The target is a ChsH2 C-terminal OB-fold domain-containing protein from Actinomycetes.

Target sequence: MVGKVARDAATAEFFDGTARGELLLRRCHDGHLSSPYATACETCAAADLTATPAKGGGTVVSHAAAHRRDGTTLPLVIVELDEGPWWWSCVVGAEPHEVTTGARVRLHHERADGGSEAVPVFRLVAA

Starting nanobody, numbered sequentially along the chain: QVQLVETGGGLVQAGGSLRLSCATSGFDFRGLDRGWYRQAPGKERELVASIDSYGNANYADSVKGRFTISRDNAKNTISLEMNSLKPDDTAVYYCNIYFKYGLGFENWGQGTQVTVSS

Computed backbone of the complex, before any changes:
Amino acid sequence: MVGKVARDAATAEFFDGTARGELLLRRCHDGHLSSPYATACETCAAADLTATPAKGGGTVVSHAAAHRRDGTTLPLVIVELDEGPWWWSCVVGAEPHEVTTGARVRLHHERADGGSEAVPVFRLVAA
Amino acid sequence: QVQLVETGGGLVQAGGSLRLSCATSGFDFRGLDRGWYRQAPGKERELVASIDSYGNANYADSVKGRFTISRDNAKNTISLEMNSLKPDDTAVYYCNIYFKYGLGFENWGQGTQVTVSS
Repeated sequence: MVGKVARDAATAEFFDGTARGELLLRRCHDGHLSSPYATACETCAAADLTATPAKGGGTVVSHAAAHRRDGTTLPLVIVELDEGPWWWSCVVGAEPHEVTTGARVRLHHERADGGSEAVPVFRLVAA
Repeated sequence: QVQLVETGGGLVQAGGSLRLSCATSGFDFRGLDRGWYRQAPGKERELVASIDSYGNANYADSVKGRFTISRDNAKNTISLEMNSLKPDDTAVYYCNIYFKYGLGFENWGQGTQVTVSS
């Protein structure tokens, strides 16, 4: 279950993207892809970056179970997107023991409620 | 399992220095925001300093110029260097993890007591 989140000036474009079902990466003139929050290309330092949606596929490179005080468990992941950047997220629709390093995942979005922004999450892809 | 442990608190004279450390285990948090908060008796918890995944720091006005937050991703730790301590800095200090891009996850340590005597 995802938590509530609200946009600010720095995250507004990102959340416009999640409202469209996208996870916006930053692309430089040479085509390098950088993290959503990059202000300069992480490869070549170019400053003129454009938003481009990730395709949505990725691979789990790390995972853990976060045990909350209310007794719920959140399967935390670091996902290496097929485009290269790492993204911190969670897996929905699976128990923590079902999430393994190397597992394939696909981007989805969830809201905590009608007042919250859409949040990127992942689901396991069947082998 | 994710765990955070604060250390480095103690009793110090006004004008003195302390260095707090927060060790995190169970997961690599290099891509997430980290922060130090404090809570004095009878007061609400307040943000002292935060640091993003690029290392950009922000500070509460009451500590700016005296405190320095840093992170060491290889050791999965954050630190708070506190100089020119004042009695008003007396509080329990907590570290946390937060992701402003929507993981919706906050996790807190047990805290470490800092007491500044005049």

All structures, and all gains, losses and neutral effects, are computed estimates rather than measurements.

The first trial makes R30S/Y54G in the nanobody, whose Arg30 (CDR1) rests on the target's Trp88 and whose Tyr54 (CDR2) lies against its Tyr37 and Ala38. The pair is predicted to be harmless, and the starting design remains the current lead. Neither small replacement keeps a steady contact, so the original contacts seem dispensable, or are offset by small gains in CDR3.

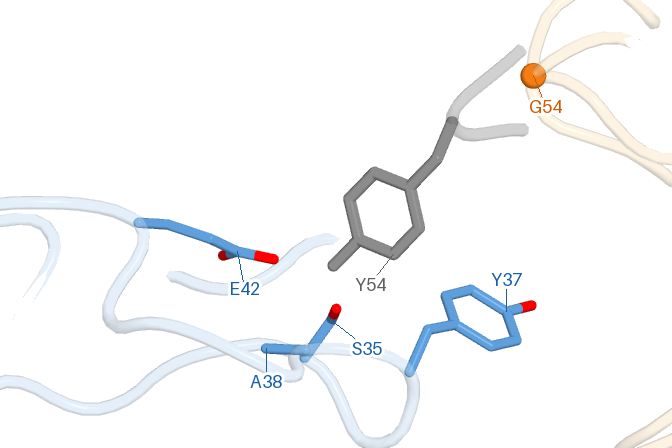
Y54G near the target's Tyr37 and Ala38, with the old side chain gray, the new one orange and target residues blue. Each close-up shows one of several predicted models, with close polar atoms joined by dashes; only those that persist from model to model count as bonds in the text.

Trial 2 combines G26S/L32G/Y98T. In CDR1, Gly26 grazes the target's Ala64 and Leu32 leans on its Trp88, while Tyr98 in CDR3 has no steady partner. The combination is predicted to be very harmful. The nanobody can no longer be placed reliably, perhaps because removing large side chains leaves its loops unsupported.

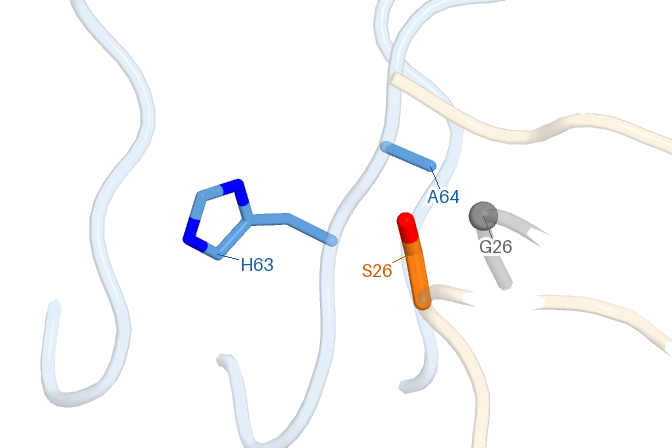
G26S beside the target's His63 and Ala64.

Trial 3 makes F27M/R30V in CDR1. Phe27 sits among the target's Ser62 to Ala64, Leu76 to Ile78 and Trp88, and Arg30 also touches Trp88. The prediction is that this is harmful. Met27 keeps the same neighbours and Val30 has none, but the nanobody shifts and its Asp28 loses a backbone hydrogen bond to the target's Trp88. A rigid ring may fix CDR1 better than flexible methionine, although F27M is not isolated.

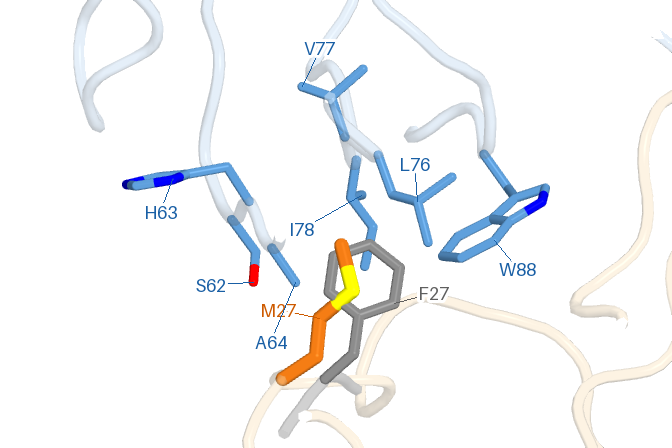
F27M among the target's His63, Leu76, Ile78 and Trp88.

Trial 4, Y54R, replaces the ring lying against the target's Tyr37 and Ala38. This change is predicted to be harmless and is not kept. Arg54 hydrogen-bonds to the target's Thr39, apparently an even trade for the lost packing.

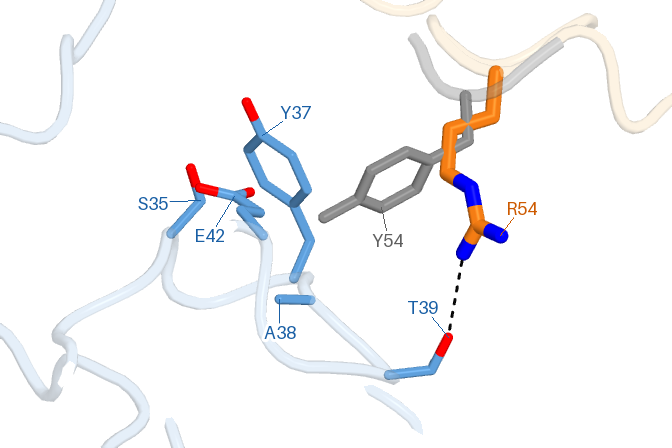
Y54R near the target's Tyr37, Ala38 and Thr39.

In trial 5, S53D/Y98N alters a CDR2 serine that brushes the target's Tyr37 and a tyrosine with no steady target contact. Together they are predicted to be very harmful, and no reliable binding mode emerges. Trial 2 also removed Tyr98, which suggests a structural role for it, but the new charge at 53 could contribute.

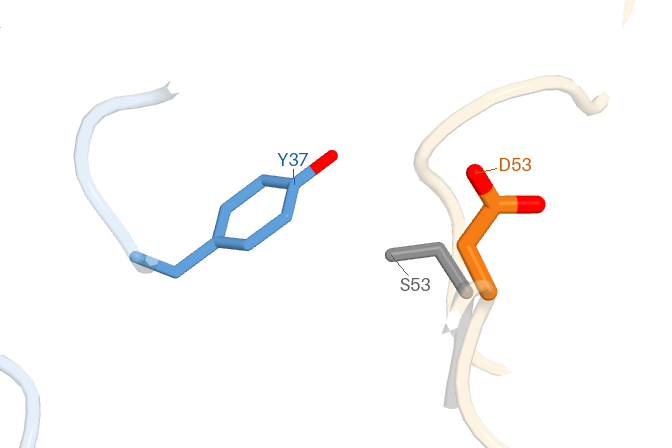
S53D near the target's Tyr37, with the variant laid onto the earlier design's pose.

Trial 6 makes Y54R/G104S, replacing the tyrosine against the target's Tyr37 and Ala38 and a CDR3 glycine that skims its Gly3. The pair is predicted to be helpful and becomes the current lead. Arg54 only brushes the target's Tyr37 and Thr39, and Ser104 still skims Gly3, so contacts do not explain the gain. Since Y54R alone was neutral, serine may be restraining the loop, independently or together with Arg54.

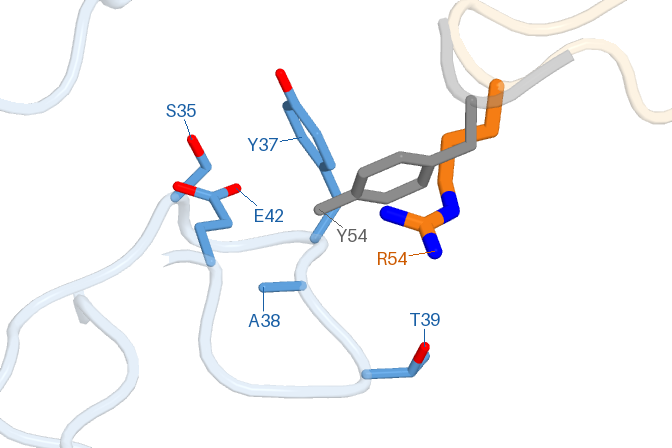
Y54R beside the target's Tyr37 and Thr39.

Trial 7 makes F99L/S104P in CDR3, where Phe99 rests on the target's Trp87 and Ser104 lightly touches its Gly3. The predicted effect is harmful. Pro104 forms a backbone hydrogen bond with the target's Gly3 and meets its Val119, but Leu99 finds no steady partner and Arg30 leaves the target's Trp88. In this version of the loop, the lost packing may outweigh the gains.

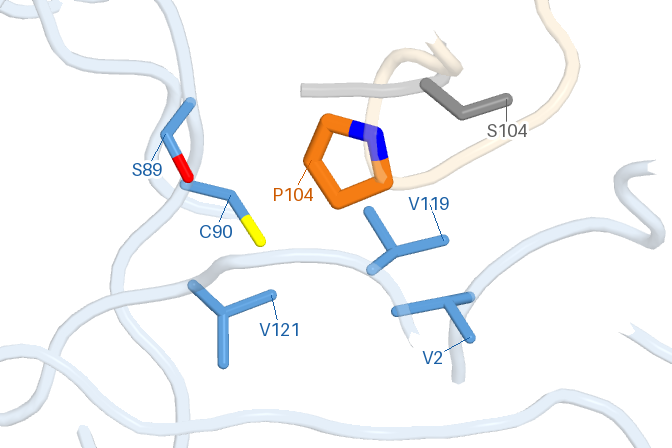
S104P near the target's Val2 and Val119, with the old binder laid onto the new pose.

Trial 8 tests K100P/E106D in CDR3. Lys100 lies against the target's Thr11, and Glu106 forms a salt bridge with its Arg69. These changes are predicted to be harmless and are not carried forward. Asp106 keeps the bridge, and Pro100 just reaches the target's Trp88. The nanobody shifts, moving Phe99 from the target's Trp87 to its Leu76, Trp88 and Ser89, and gains and losses seem to cancel.

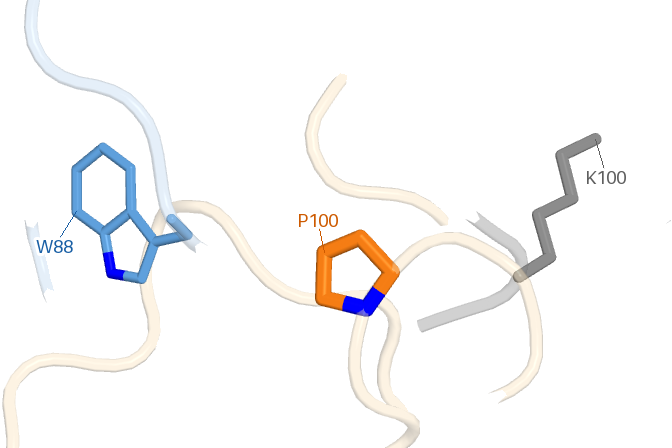
K100P near the target's Trp88, with the old binder laid onto the new pose.

Trial 9, K100P/L103I, replaces the lysine on the target's Thr11 and a CDR3 leucine on its Leu76 and Ser89. The result is predicted to be helpful, and both changes join the current lead. Pro100 settles against the target's Trp87 and Trp88, while Ile103 occupies a different patch formed by its Val2, Val5, Phe15 and Val119. The reseated loop probably buries more nonpolar surface. K100P brought no gain alongside E106D, so isoleucine or this particular pairing may matter.

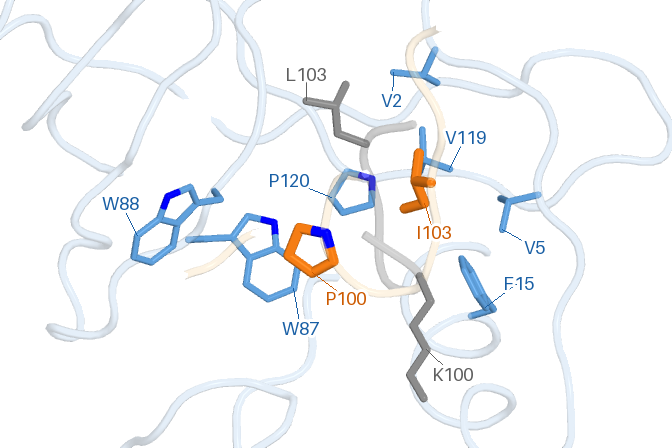
L103I and K100P among the target's Val2, Val5, Phe15, Trp87, Trp88 and Val119.

Trial 10 makes E106D alone, at a residue now sharing a backbone hydrogen bond with the target's Arg69. The change is predicted to be harmful. Asp106 keeps that bond and adds packing and a salt bridge, but Pro100 leaves the target's Trp88 and Tyr101 loses its hydrogen bond to the target's Pro36 backbone. In this loop, the local gain may come at the expense of contacts further away.

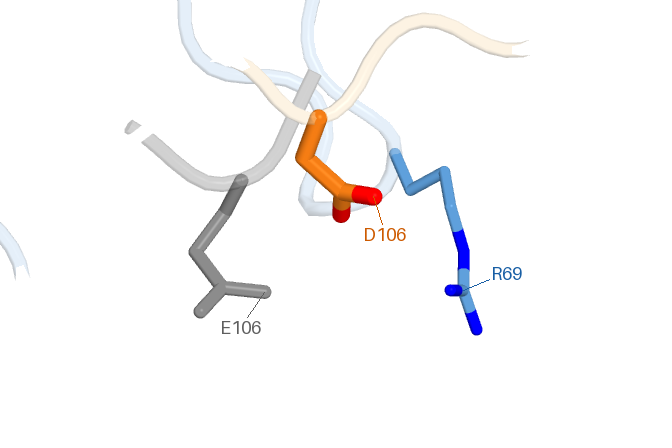
E106D beside the target's Arg69.

Trial 11 combines D52T/P100G/Y101F. Asp52 in CDR2 has no steady contact, and Pro100 lies on the target's Trp87 and Trp88. Tyr101 sits among the target's Thr11, Phe14, Phe15, Pro36 and Trp87, hydrogen-bonding to the Pro36 backbone. The set is predicted to be harmful. Thr52 makes no steady contact either, Gly100 merely grazes the target's Tyr37, and Phe101 fills the pocket without the hydrogen bond. Losing proline's packing and rigidity, tyrosine's hydroxyl, or both could be responsible.

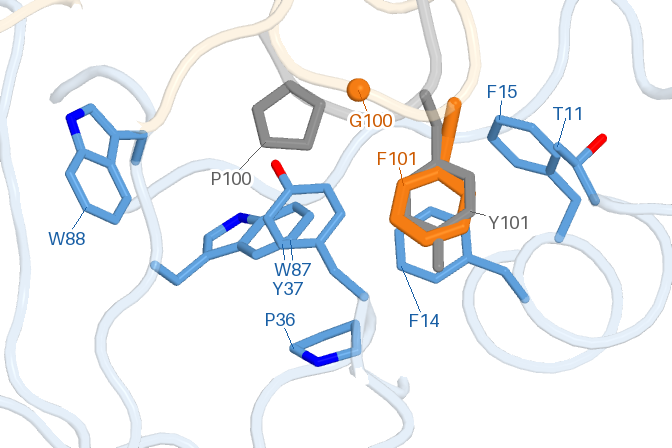
Y101F and P100G among the target's Phe14, Pro36, Tyr37, Trp87 and Trp88.

Trial 12, Y101L, replaces only the tyrosine that fills this pocket and bonds to the target's Pro36. The prediction marks it as very harmful. Leu101 reaches the target's Thr11, Phe14, Phe15 and Tyr37 but loses Pro36 and Trp87, and the loop's backbone bonds to the target's Gly3 and Arg68 disappear. Tyrosine thus appears to anchor much of CDR3.

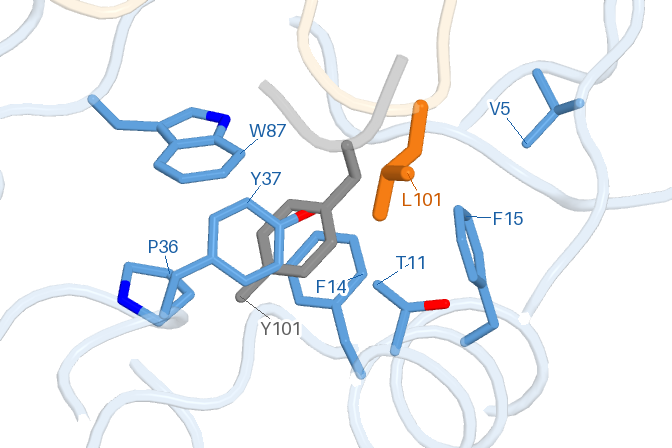
Y101L among the target's Thr11, Phe14, Phe15, Pro36 and Trp87.

Trial 13 makes S104P alone, where serine now has a backbone hydrogen bond with the target's Gly3. Proline is predicted to be helpful and enters the current lead. It keeps the bond and fits against the target's Gly3 and Lys4, while the nanobody's Arg45 no longer crowds the like-charged Arg69 of the target. The ring probably holds the backbone in a suitable shape. Trial 7 differed in both the surrounding loop and the accompanying F99L.

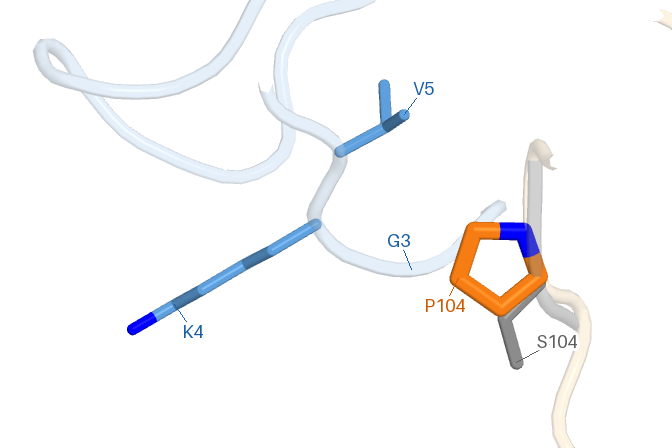
S104P beside the target's Gly3, Lys4 and Val5.

Trial 14, P104R, replaces the proline resting on the target's Gly3 and Lys4. This is predicted to be very harmful. Arg104 only skims the target's Val2 and Lys4, and CDR3 loses its backbone bonds to the target's Gly3, Arg68 and Arg69. Greater flexibility and a positive charge near Lys4 are plausible causes.

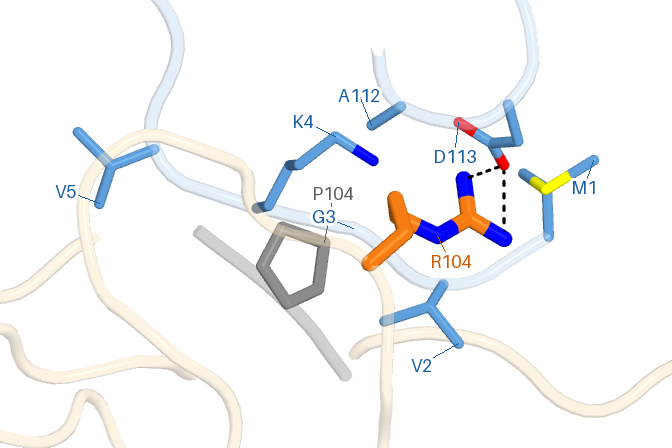
P104R near the target's Val2, Gly3 and Lys4.

Trial 15 makes F99L/F105I/E106D in CDR3. Phe99 touches the target's Val2, Leu74, Leu76, Ser89 and Cys90, and Phe105 shares Leu74 and Leu76. The backbones of Phe105 and Glu106 bond to the target's Arg68 and Arg69, respectively. The combination is predicted to be helpful and becomes the current lead. Leu99 retains only Ser89 and Cys90, Ile105 keeps its predecessor's contacts, and Asp106 adds packing against Arg69. Smaller side chains may ease crowding, but the contacts do not clearly explain the gain. F99L and E106D each appeared in harmful trials, so their effects probably depend on context.

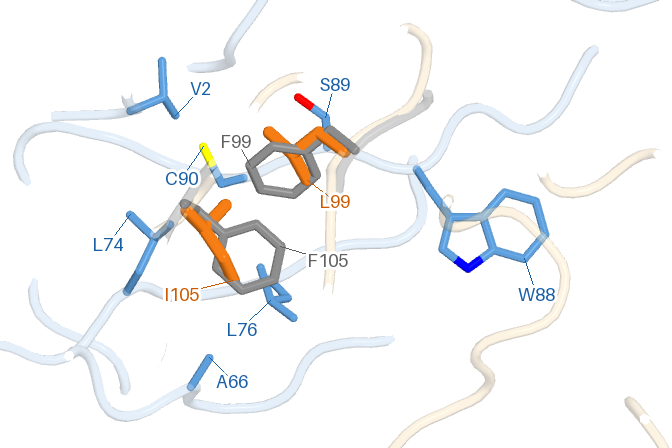
F99L and F105I near the target's Leu74, Leu76, Ser89 and Cys90.

Trial 16, P104L, replaces the proline that lies against the target's Gly3 and Lys4 and bonds to Gly3. Leucine is predicted to be harmful. It preserves the backbone bond but loses the packing, suggesting that proline's compact, rigid shape matters more than hydrophobicity.

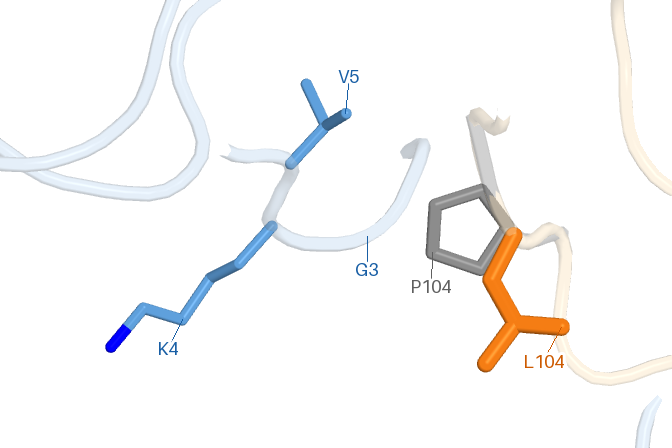
P104L beside the target's Gly3, Lys4 and Val5.

The best design overall comes from trial 15 and carries Y54R/F99L/K100P/L103I/G104P/F105I/E106D. It is predicted to be far better than the start, with a confidently modelled interface.

Final sequence: QVQLVETGGGLVQAGGSLRLSCATSGFDFRGLDRGWYRQAPGKERELVASIDSRGNANYADSVKGRFTISRDNAKNTISLEMNSLKPDDTAVYYCNIYLPYGIPIDNWGQGTQVTVSS

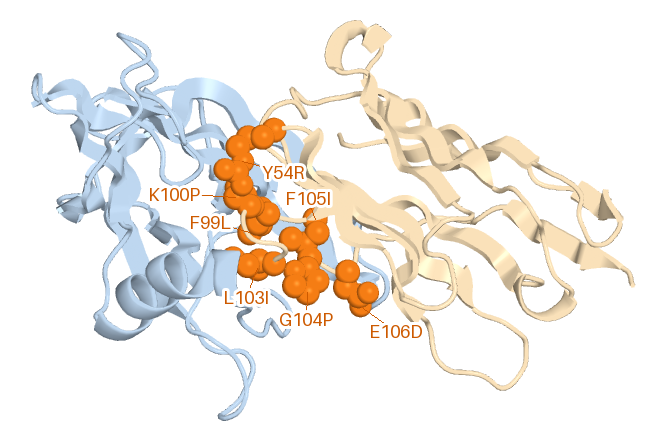
The final complex, with the target pale blue, the binder pale orange and side chains that differ from the start as orange spheres.

For this target, the predictions favor a nonpolar CDR3 held in place by backbone hydrogen bonds. They favor tyrosine at binder position 101, filling the pocket by the target's Phe14, Phe15 and Trp87 and bonding to its Pro36. Proline suits position 104, against the target's Gly3 and Lys4. Supported only in combination are Pro100 on the target's tryptophans, Ile103 on its valines, and Leu99, Ile105 and Asp106, with the backbones of the last two bonded to its Arg68 and Arg69. In CDR1, Phe27 is worth keeping against the target's strands, whereas positions 30 and 54 appear more tolerant.

The predictions argue against leucine at 101 and against leucine or arginine at 104. They also suggest caution in removing Tyr98 despite its lack of steady target contact, and in adding a salt bridge if the rest of CDR3 loses its hold.